Reshaping a nanobody against an ArnR1-like winged helix-turn-helix protein

The starting design is a nanobody that cannot be placed on its target with any confidence. That target is an ArnR1-like winged helix-turn-helix domain-containing protein from Nitrososphaerota. Every structure and outcome here is a computed prediction, untested by experiment.

Target sequence: MRTRDKYDIFSDILKAAGRRNVGSTIAEVTKEASLNPEQAKELIIDMLEIGLLEFNKEKTLKTTTKGWQFVRIYENLSEFIPISSKIDHMSVGAI

Starting nanobody: EVQLVESGGGLVQPGGSLRLSCTASGMITFVLEMGWYRQAPGNQRELAATINYNGRTDYADSVKGRFTISRDKNTVYLQMNSLKPEDTAVYYCHLEGFSPYVEVLDYWGQGTQVTVSS

Predicted complex (target, then binder):
Amino acid sequence: MRTRDKYDIFSDILKAAGRRNVGSTIAEVTKEASLNPEQAKELIIDMLEIGLLEFNKEKTLKTTTKGWQFVRIYENLSEFIPISSKIDHMSVGAI
Amino acid sequence: EVQLVESGGGLVQPGGSLRLSCTASGMITFVLEMGWYRQAPGNQRELAATINYNGRTDYADSVKGRFTISRDKNTVYLQMNSLKPEDTAVYYCHLEGFSPYVEVLDYWGQGTQVTVSS
């Protein structure tokens, strides 16, 4: 079981939602961000409310400009934290 | 299940005002959009005004400046000013929202008649 903090999950959702030019369905985002249905519902609603995601007339999710800014900021923070992420990868494979 | 209860329709003279309200009840996890569509006899149902979860509004060109949509939780209001005979129609409340099963569903009210006649 992979353990992620809340903002790891937000980043995964935003990347999944932004993968497709036309937007991504809730089912696609749920699968690609490795969520169960209850996590998907709760987190997607939270992210819609704070403006990281938007829901369009084609019934798909799109990552907003604010959402992409979140991903960039989190990646900068992850440069501080990637030692933990790289340790996880290195623990699985090399060490 | 979701029910939409409309009120506020009626007969009014040209230039008059009406305020429609619509309250949603039932199992809705999250309201994505609420609004009003209208249908005059012999016409297709058309958008009048909508408001989404972000407060973003959309109006038909024919009602801009005269109609104002607002929302408070599961209740949507339509303030209709400077009414014209062309506004005569059945006004249907519409709600788009998440069901408890992570589906996006559309719900419609039964409609309320607005008649603008001298």
């Amino acid at each position: 079981m992979r353990t992620r903090d809340k903002y790891d999950i937000f980043s995964d959702i935003l990347k999944a939602a932004g993968r497709r030019n036309v937007g991504s369905t809730i089912a696609e985002v749920t699968k690609e961000a490795s969520l169960n249905p209850e996590q998907a519902k709760e987190l997607i609603i939270d992210m819609l409310e704070i403006g990281l995601l938007e829901f369009n007339k084609e019934k798909t999710l799109k990552t907003t400009t604010k959402g992409w800014q979140f991903v960039r900021i989190y990646e900068n923070l992850s440069e501080f934290i990637p030692i933990s992420s790289k340790i996880d990868h290195m623990s699985v494979g090399a060490i | 299940e979701v029910q939409l209860v409309e009120s506020g329709g009626g007969l009014v003279q040209p230039g008059g005002s009406l305020r429609l309200s619509c309250t949603a009840s039932g199992m809705i996890t999250f309201v994505l959009e609420m609004g009003w569509y209208r249908q005059a006899p012999g016409n297709q149902r058309e958008l009048a005004a909508t408001i989404n979860y972000n407060g973003r509004t959309d109006y038909a060109d024919s009602v801009k400046g005269r109609f104002t949509i607002s929302r408070d939780k599961n209740t949507v209001y339509l303030q209709m000013n400077s009414l014209k005979p062309e506004d005569t129609a059945v006004y249907y409340c519409h709600l788009e929202g998440f069901s408890p099963y992570v589906e996006v569903l559309d719900y419609w009210g039964q409609g309320t008649q607005v008649t603008v006649s001298s």

Residues are numbered sequentially along each chain, without an antibody numbering scheme. Target residues are always labelled as such; all others belong to the binder, whose binding loops are CDR1, CDR2 and CDR3. Each step is made on, and compared with, the best design so far, called the baseline.

Step 1. Is T29G predicted to improve on the starting design?

Result: Yes, an improvement, and it becomes the baseline. The glycine, in CDR1, makes no consistent contact with the target, so contacts do not explain the gain. Removing the branched threonine may let the loop bend more favorably.

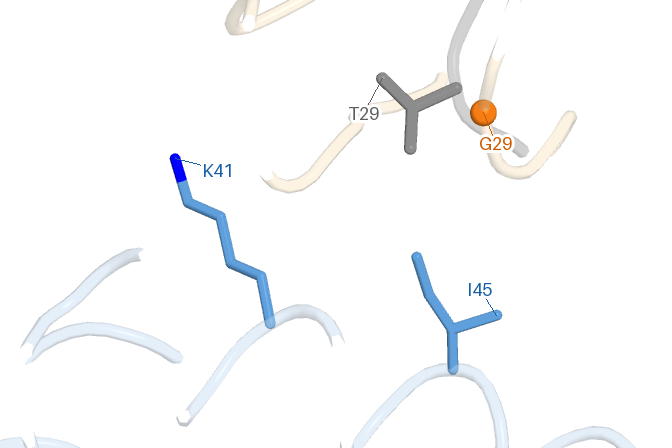
T29G with target K41 and I45, showing the old side chain in gray, the new in orange and target residues in blue. These views use one predicted model apiece and draw its polar contacts as dashes; a bond that most other predictions lack is treated as absent in the text.

Step 2. Does L32M make the modelled binder stickier?

Result: No, it is predicted to be about equally sticky, and leucine stays. Either residue at this CDR1 position rests against target F55 and K59. Methionine is more flexible but similarly greasy and close in size, so it probably does the same job.

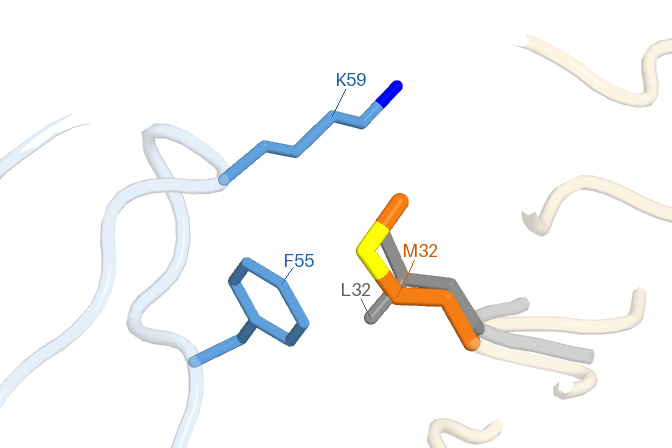
L32M with target F55 and K59.

Step 3. Which way does predicted binding move with G29S+F30Y+S99G+P100N?

Result: Upward, and all four swaps join the baseline. In CDR1, S29 now meets target K41. F30 lay against target I45 and L48; Y30 keeps the isoleucine and reaches target E49, with a hydrogen bond. Tyrosine plausibly suits this border between greasy and charged surface. In CDR3, position 99 only grazes target K41 before and after. P100 packed against target K41, E42 and I45, whereas N100 makes a backbone hydrogen bond with that lysine.

The whole binder also shifts. D58 meets target K57, and V102 meets target I26 and A40. Meanwhile L32 and E33 lose their hold on target K59, and F98 leaves target F55. With so much changing, no single swap can take the credit.

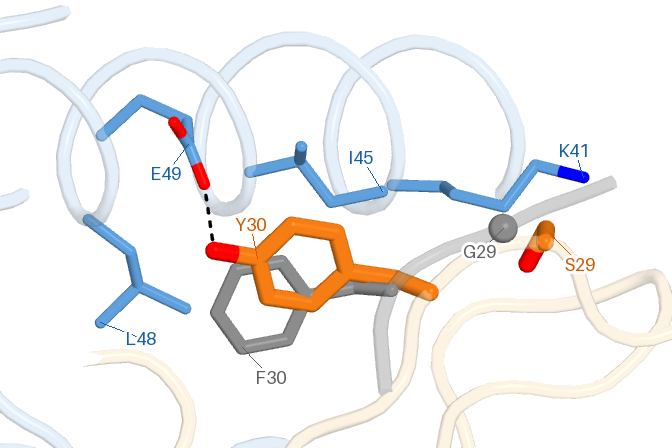
F30Y and G29S with target K41, I45, L48 and E49.

Step 4. Would you expect V102E to help the binder engage?

Result: No, it is predicted to hinder engagement, so valine stays. In CDR3, V102 sits against target I26, A40 and K41. Glutamate touches target I26 and P37 instead, and Y53 loses its packing against target F55. A charged group is probably unwelcome on this largely nonpolar patch.

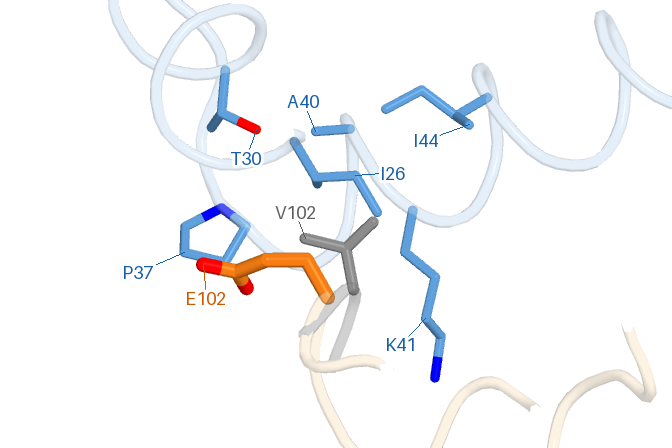
V102E with target I26, T30, P37, A40, K41 and I44.

Step 5. What happens to binding if we go with L32Y?

Result: Predicted binding gets far weaker, and the swap is dropped. L32 leans on target F55, but with tyrosine the binder can no longer be placed reliably. Since methionine was tolerated, the likely trouble is a bulky, rigid ring in a space suited to a slimmer chain.

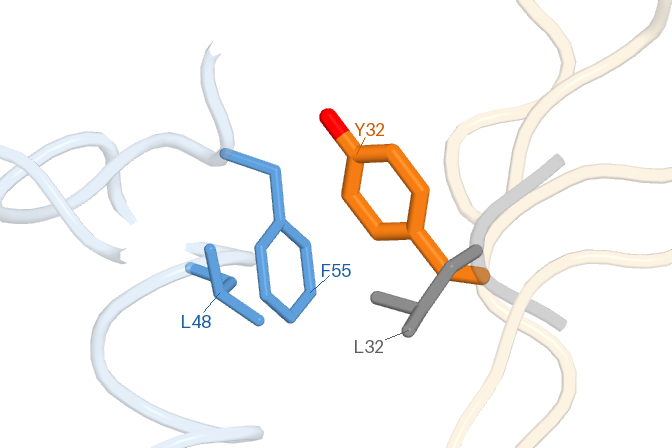
L32Y with target L48 and F55.

Step 6. Is T50Y predicted to be affinity-enhancing, affinity-reducing or affinity-neutral?

Result: Affinity-reducing in the model, so the baseline stands. T50, in CDR2, hydrogen-bonds to target K57. Tyrosine merely lies against that lysine, and D58 loses its own packing there. V102 picks up target P37, but that apparently does not repay trading a compact polar contact for bulk.

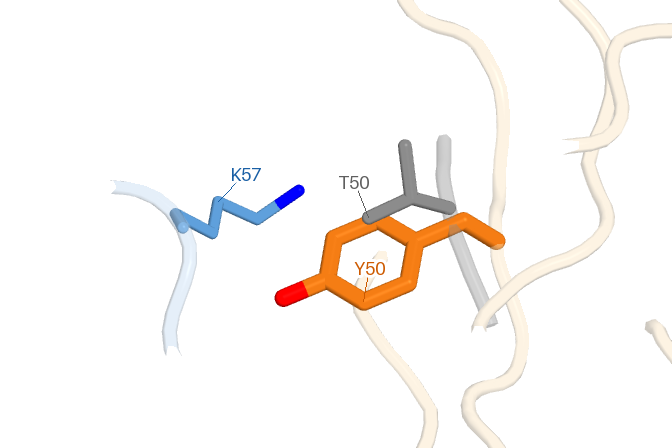
T50Y with target K57.

Step 7. Is D106Y predicted to be an improvement on the baseline?

Result: No, a step backward, and aspartate stays. D106, in CDR3, forms a salt bridge with target K59. Tyrosine can rest along the lysine but cannot balance its positive charge, which is the likely cost. V102 also slips off target A40.

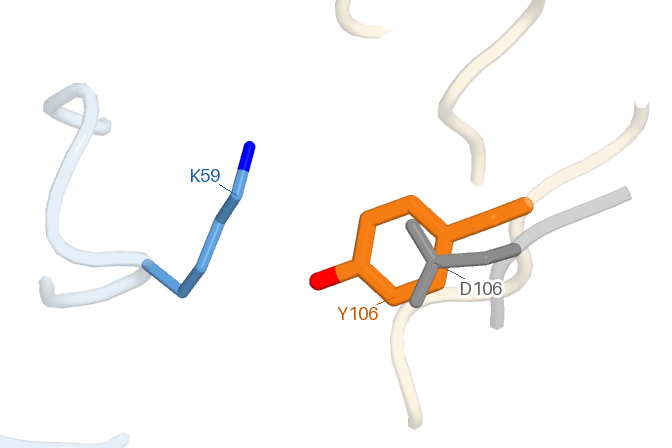
D106Y with target K59.

Step 8. Does Y101F make the binder stickier to the target?

Result: No, it is modelled as about equally sticky and is not kept. Both rings at this CDR3 position only brush target K41. The swap removes just a hydroxyl, which seems to contribute little here.

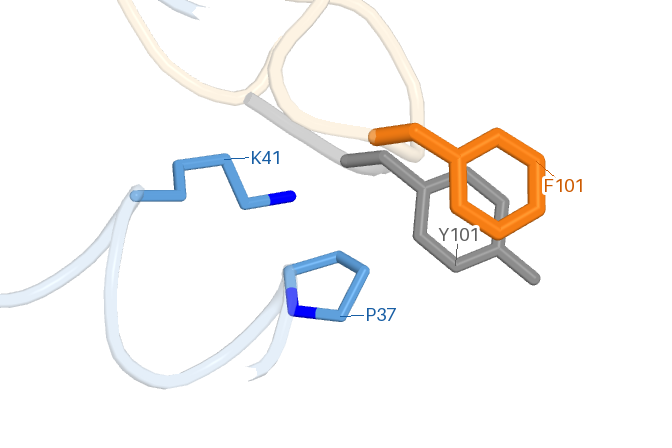
Y101F with target P37 and K41.

Step 9. In which direction, if any, does E96L move binding?

Result: Upward. Predicted binding improves, and L96 enters the baseline. This CDR3 swap gives up a salt bridge with target K59 for glancing contact with target F55 and K59, and D58 stops packing against target K57. Those contacts do not explain a gain. Perhaps stripping water from a glutamate so near a hydrophobic ring costs more than the salt bridge returns.

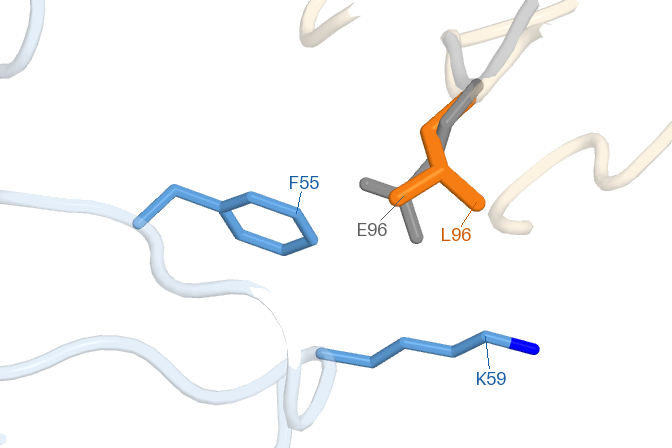
E96L with target F55 and K59.

Step 10. Should V104T help the binder engage the target?

Result: No, it is expected to hinder engagement, and valine stays. V104, in CDR3, presses against target F55, while threonine only skims target I26. Nearby, V102 trades target K41 for target P37. Threonine has nearly valine's shape, with a hydroxyl replacing a methyl, so polarity is the likely problem.

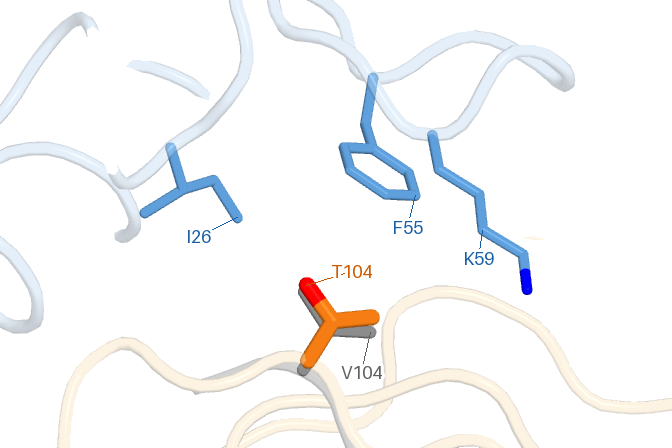
V104T with target I26, F55 and K59.

Step 11. What happens to binding with E33A?

Result: Predicted binding is roughly unchanged, and the baseline keeps glutamate. E33, in CDR1, lies against target K57 and forms a salt bridge with it. Alanine has no lasting contact, and T50 loses its hydrogen bond to the same lysine. The contacts would suggest a loss, but charge pairs compete with water and can be worth little overall.

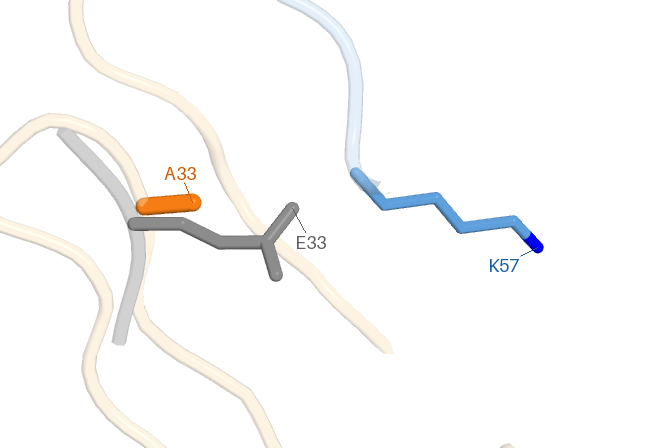
E33A with target K57.

Step 12. How would you classify N100R: affinity-enhancing, affinity-reducing or affinity-neutral?

Result: Affinity-enhancing, by prediction, and it is carried forward. Arginine keeps the backbone hydrogen bond with target K41 that asparagine made, while neighboring Y101 gains contact with target E38. The added positive charge may suit that acidic neighborhood, though no salt bridge from R100 appears.

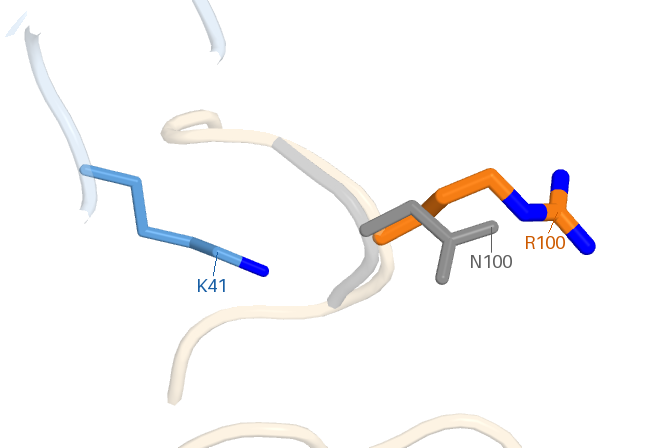
N100R with target K41.

Step 13. With R100 in place, is V104T predicted to improve on the baseline?

Result: No, a large step backward, so valine stays. V104 now nestles against target I26, F55 and K59, and threonine retains only a faint touch on the isoleucine. S29 also loses a hydrogen bond to target K41, while E33 and framework residue L47 stop packing against target K57. Losses in both backgrounds suggest that this position needs a nonpolar side chain.

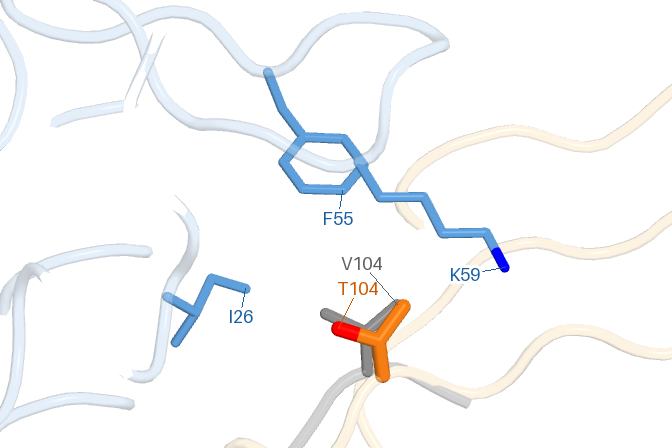
V104T with target I26, F55 and K59.

Step 14. Does L96F make the binder stickier?

Result: No, it is predicted to be far less sticky and is discarded. L96 by now sits snugly against target F55 and K59, as does phenylalanine. The differences lie elsewhere: Y30 loses packing against target E49, and E33 loses both packing and its salt bridge with target K57. H94 gains a hydrogen bond to target K59, and V102 reaches target P37. The larger ring may wedge the surrounding interface out of position.

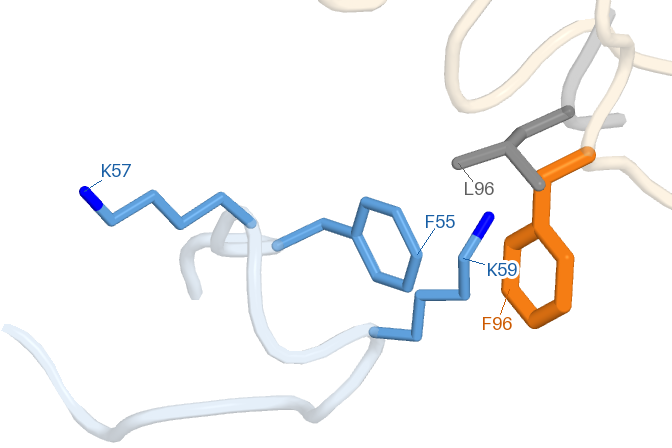
L96F with target F55, K57 and K59.

Step 15. Which way does binding go with Y53P?

Result: Sharply downward in the prediction, so tyrosine stays. Y53, in CDR2, lies against target L48 and F55 and hydrogen-bonds to the latter's backbone. The proline variant has no dependable placement. Proline removes both ring and hydroxyl and constrains the loop's backbone, and any of these could matter.

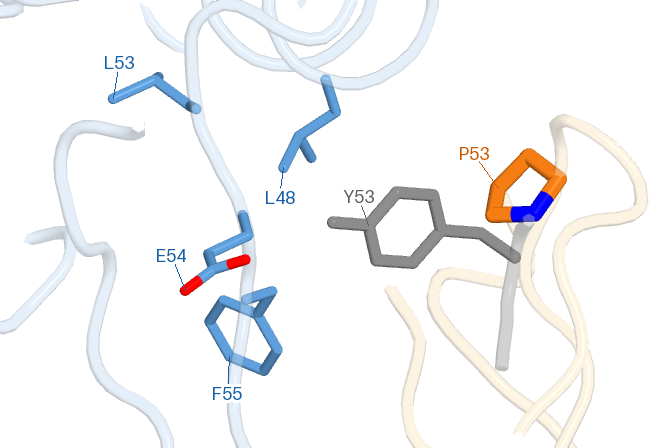
Y53P with target L48, L53, E54 and F55.

Step 16. Would you expect Y30D to help engagement?

Result: No, it is predicted to hinder it severely and is not kept. Y30 covers target I45 and E49 and hydrogen-bonds to the glutamate. With aspartate, the binder's position becomes uncertain. A short acid probably cannot cover the isoleucine, and it would bring negative charge toward an already negative residue.

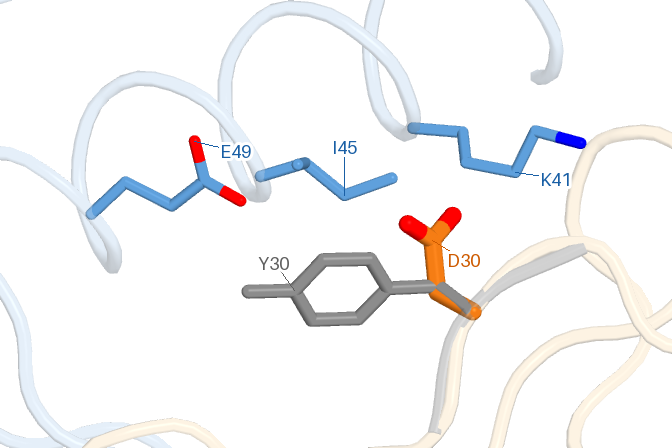
Y30D, with the variant laid onto the earlier design's pose, beside target K41, I45 and E49.

Step 17. What happens if we go with D58S?

Result: Predicted binding gets much weaker, and aspartate stays. In this baseline D58, in CDR2, touches target K57 and forms a salt bridge with it. Serine makes no stable contact, and L47 and T50 also lose their packing against that lysine. D58 may hold this cluster together. Compare E33A, which removed a salt bridge to the same lysine at little cost, albeit in an earlier baseline.

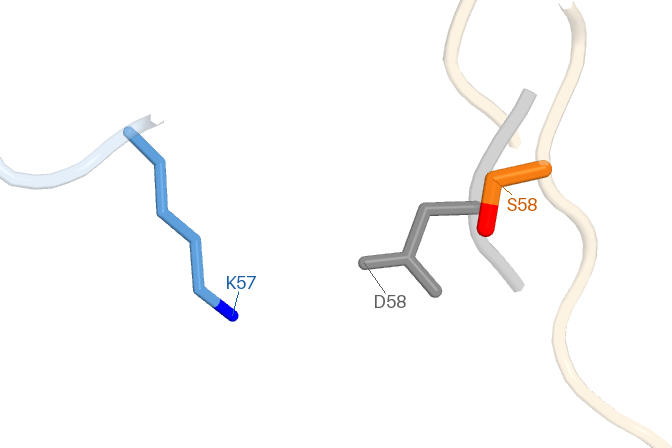
D58S with target K57.

Step 18. Does F98Y enhance predicted affinity, reduce it or leave it alone?

Result: It enhances predicted affinity and joins the baseline. Both rings at this CDR3 position lie against target I26, K41, I44 and I45, but tyrosine adds a hydrogen bond to the backbone of target K41. Around it, S29 gains packing against that lysine, and V102 leaves target A40 for target A27 and T30. G99 loses its backbone hydrogen bond with target K41, and Y101 leaves target E38. The likely benefit is a polar anchor added without sacrificing the ring's hydrophobic contacts.

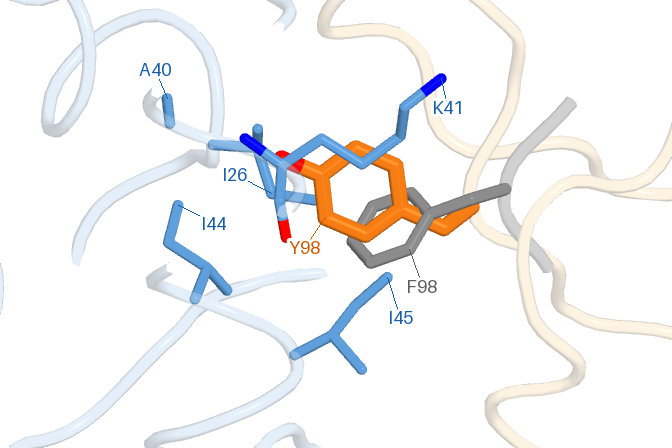
F98Y with target I26, A40, K41, I44 and I45.

Step 19. Is R56S+G97T+Y98F+Y101T predicted to improve on the baseline?

Result: No, a step backward, and none of the swaps is kept. Positions 56, in CDR2, and 97, in CDR3, make no persistent target contact either way, and position 101 touches target P37 with either side chain. F98 gives up target I44 and the hydrogen bond to the backbone of target K41.

Elsewhere, S29 loses packing against target K41, as do E33 and T50 against target K57. In return, D58 packs against target K57, V102 regains target A40, and G99 recovers its backbone hydrogen bond. Undoing F98Y is a plausible cause of the decline, but the other swaps may contribute.

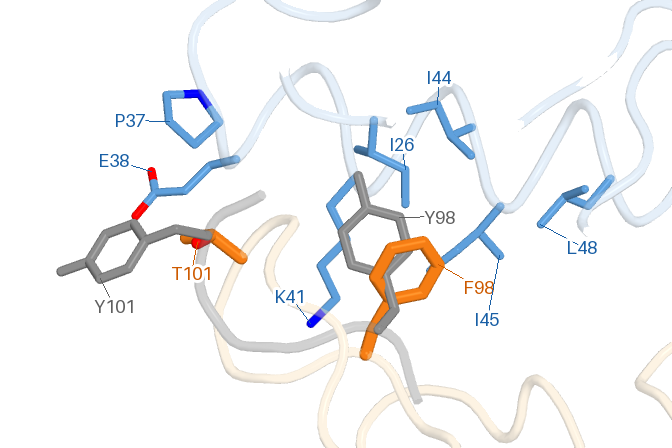
Y98F and Y101T with target I26, P37, E38, K41, I44, I45 and L48.

The best design overall is the one from step 18, which differs from the start by T29S+F30Y+E96L+F98Y+S99G+P100R. It is predicted to bind far better than the starting nanobody, and its interface is modelled with confidence.

Final sequence: EVQLVESGGGLVQPGGSLRLSCTASGMISYVLEMGWYRQAPGNQRELAATINYNGRTDYADSVKGRFTISRDKNTVYLQMNSLKPEDTAVYYCHLLGYGRYVEVLDYWGQGTQVTVSS

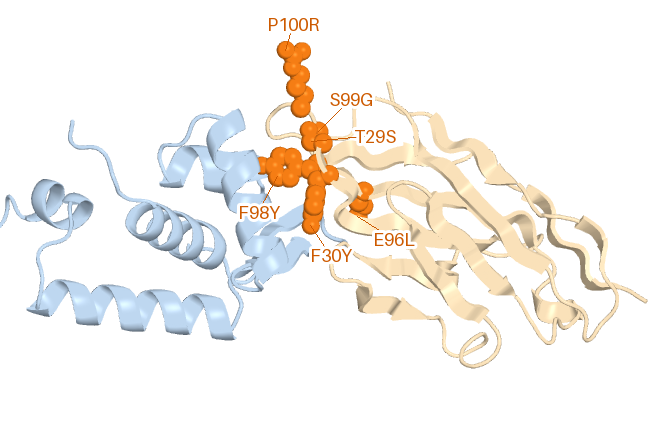
The whole final complex, with the target in pale blue, the binder in pale orange and side chains that differ from the start as orange spheres.

So what does this target want? Along its helices, the predictions favor rings that also hydrogen-bond: Y98 over target I26, K41, I44 and I45, and Y30 across target I45 and E49. Nonpolar V102 covers target I26, A27, T30 and P37, while S29 and R100 hydrogen-bond with target K41. Arginine fares better than asparagine at 100, though its bond is a backbone one.

On the strands, the predictions favor modest hydrophobic side chains around target F55, supplied by L32, L96 and V104, with Y53 adding a ring and a hydrogen bond to the backbone. The lysines nearby prefer well-placed polar partners: D58 and T50 for target K57, and D106 for target K59. Not every salt bridge earns its place, since E33 was dispensable and leucine outdid glutamate at 96.

The swaps to avoid, by these predictions, are aromatic bulk at 32, 50 or 96, polarity or charge at 102 or 104, loss of the acids at 58 or 106, and replacing Y30 with aspartate or Y53 with proline.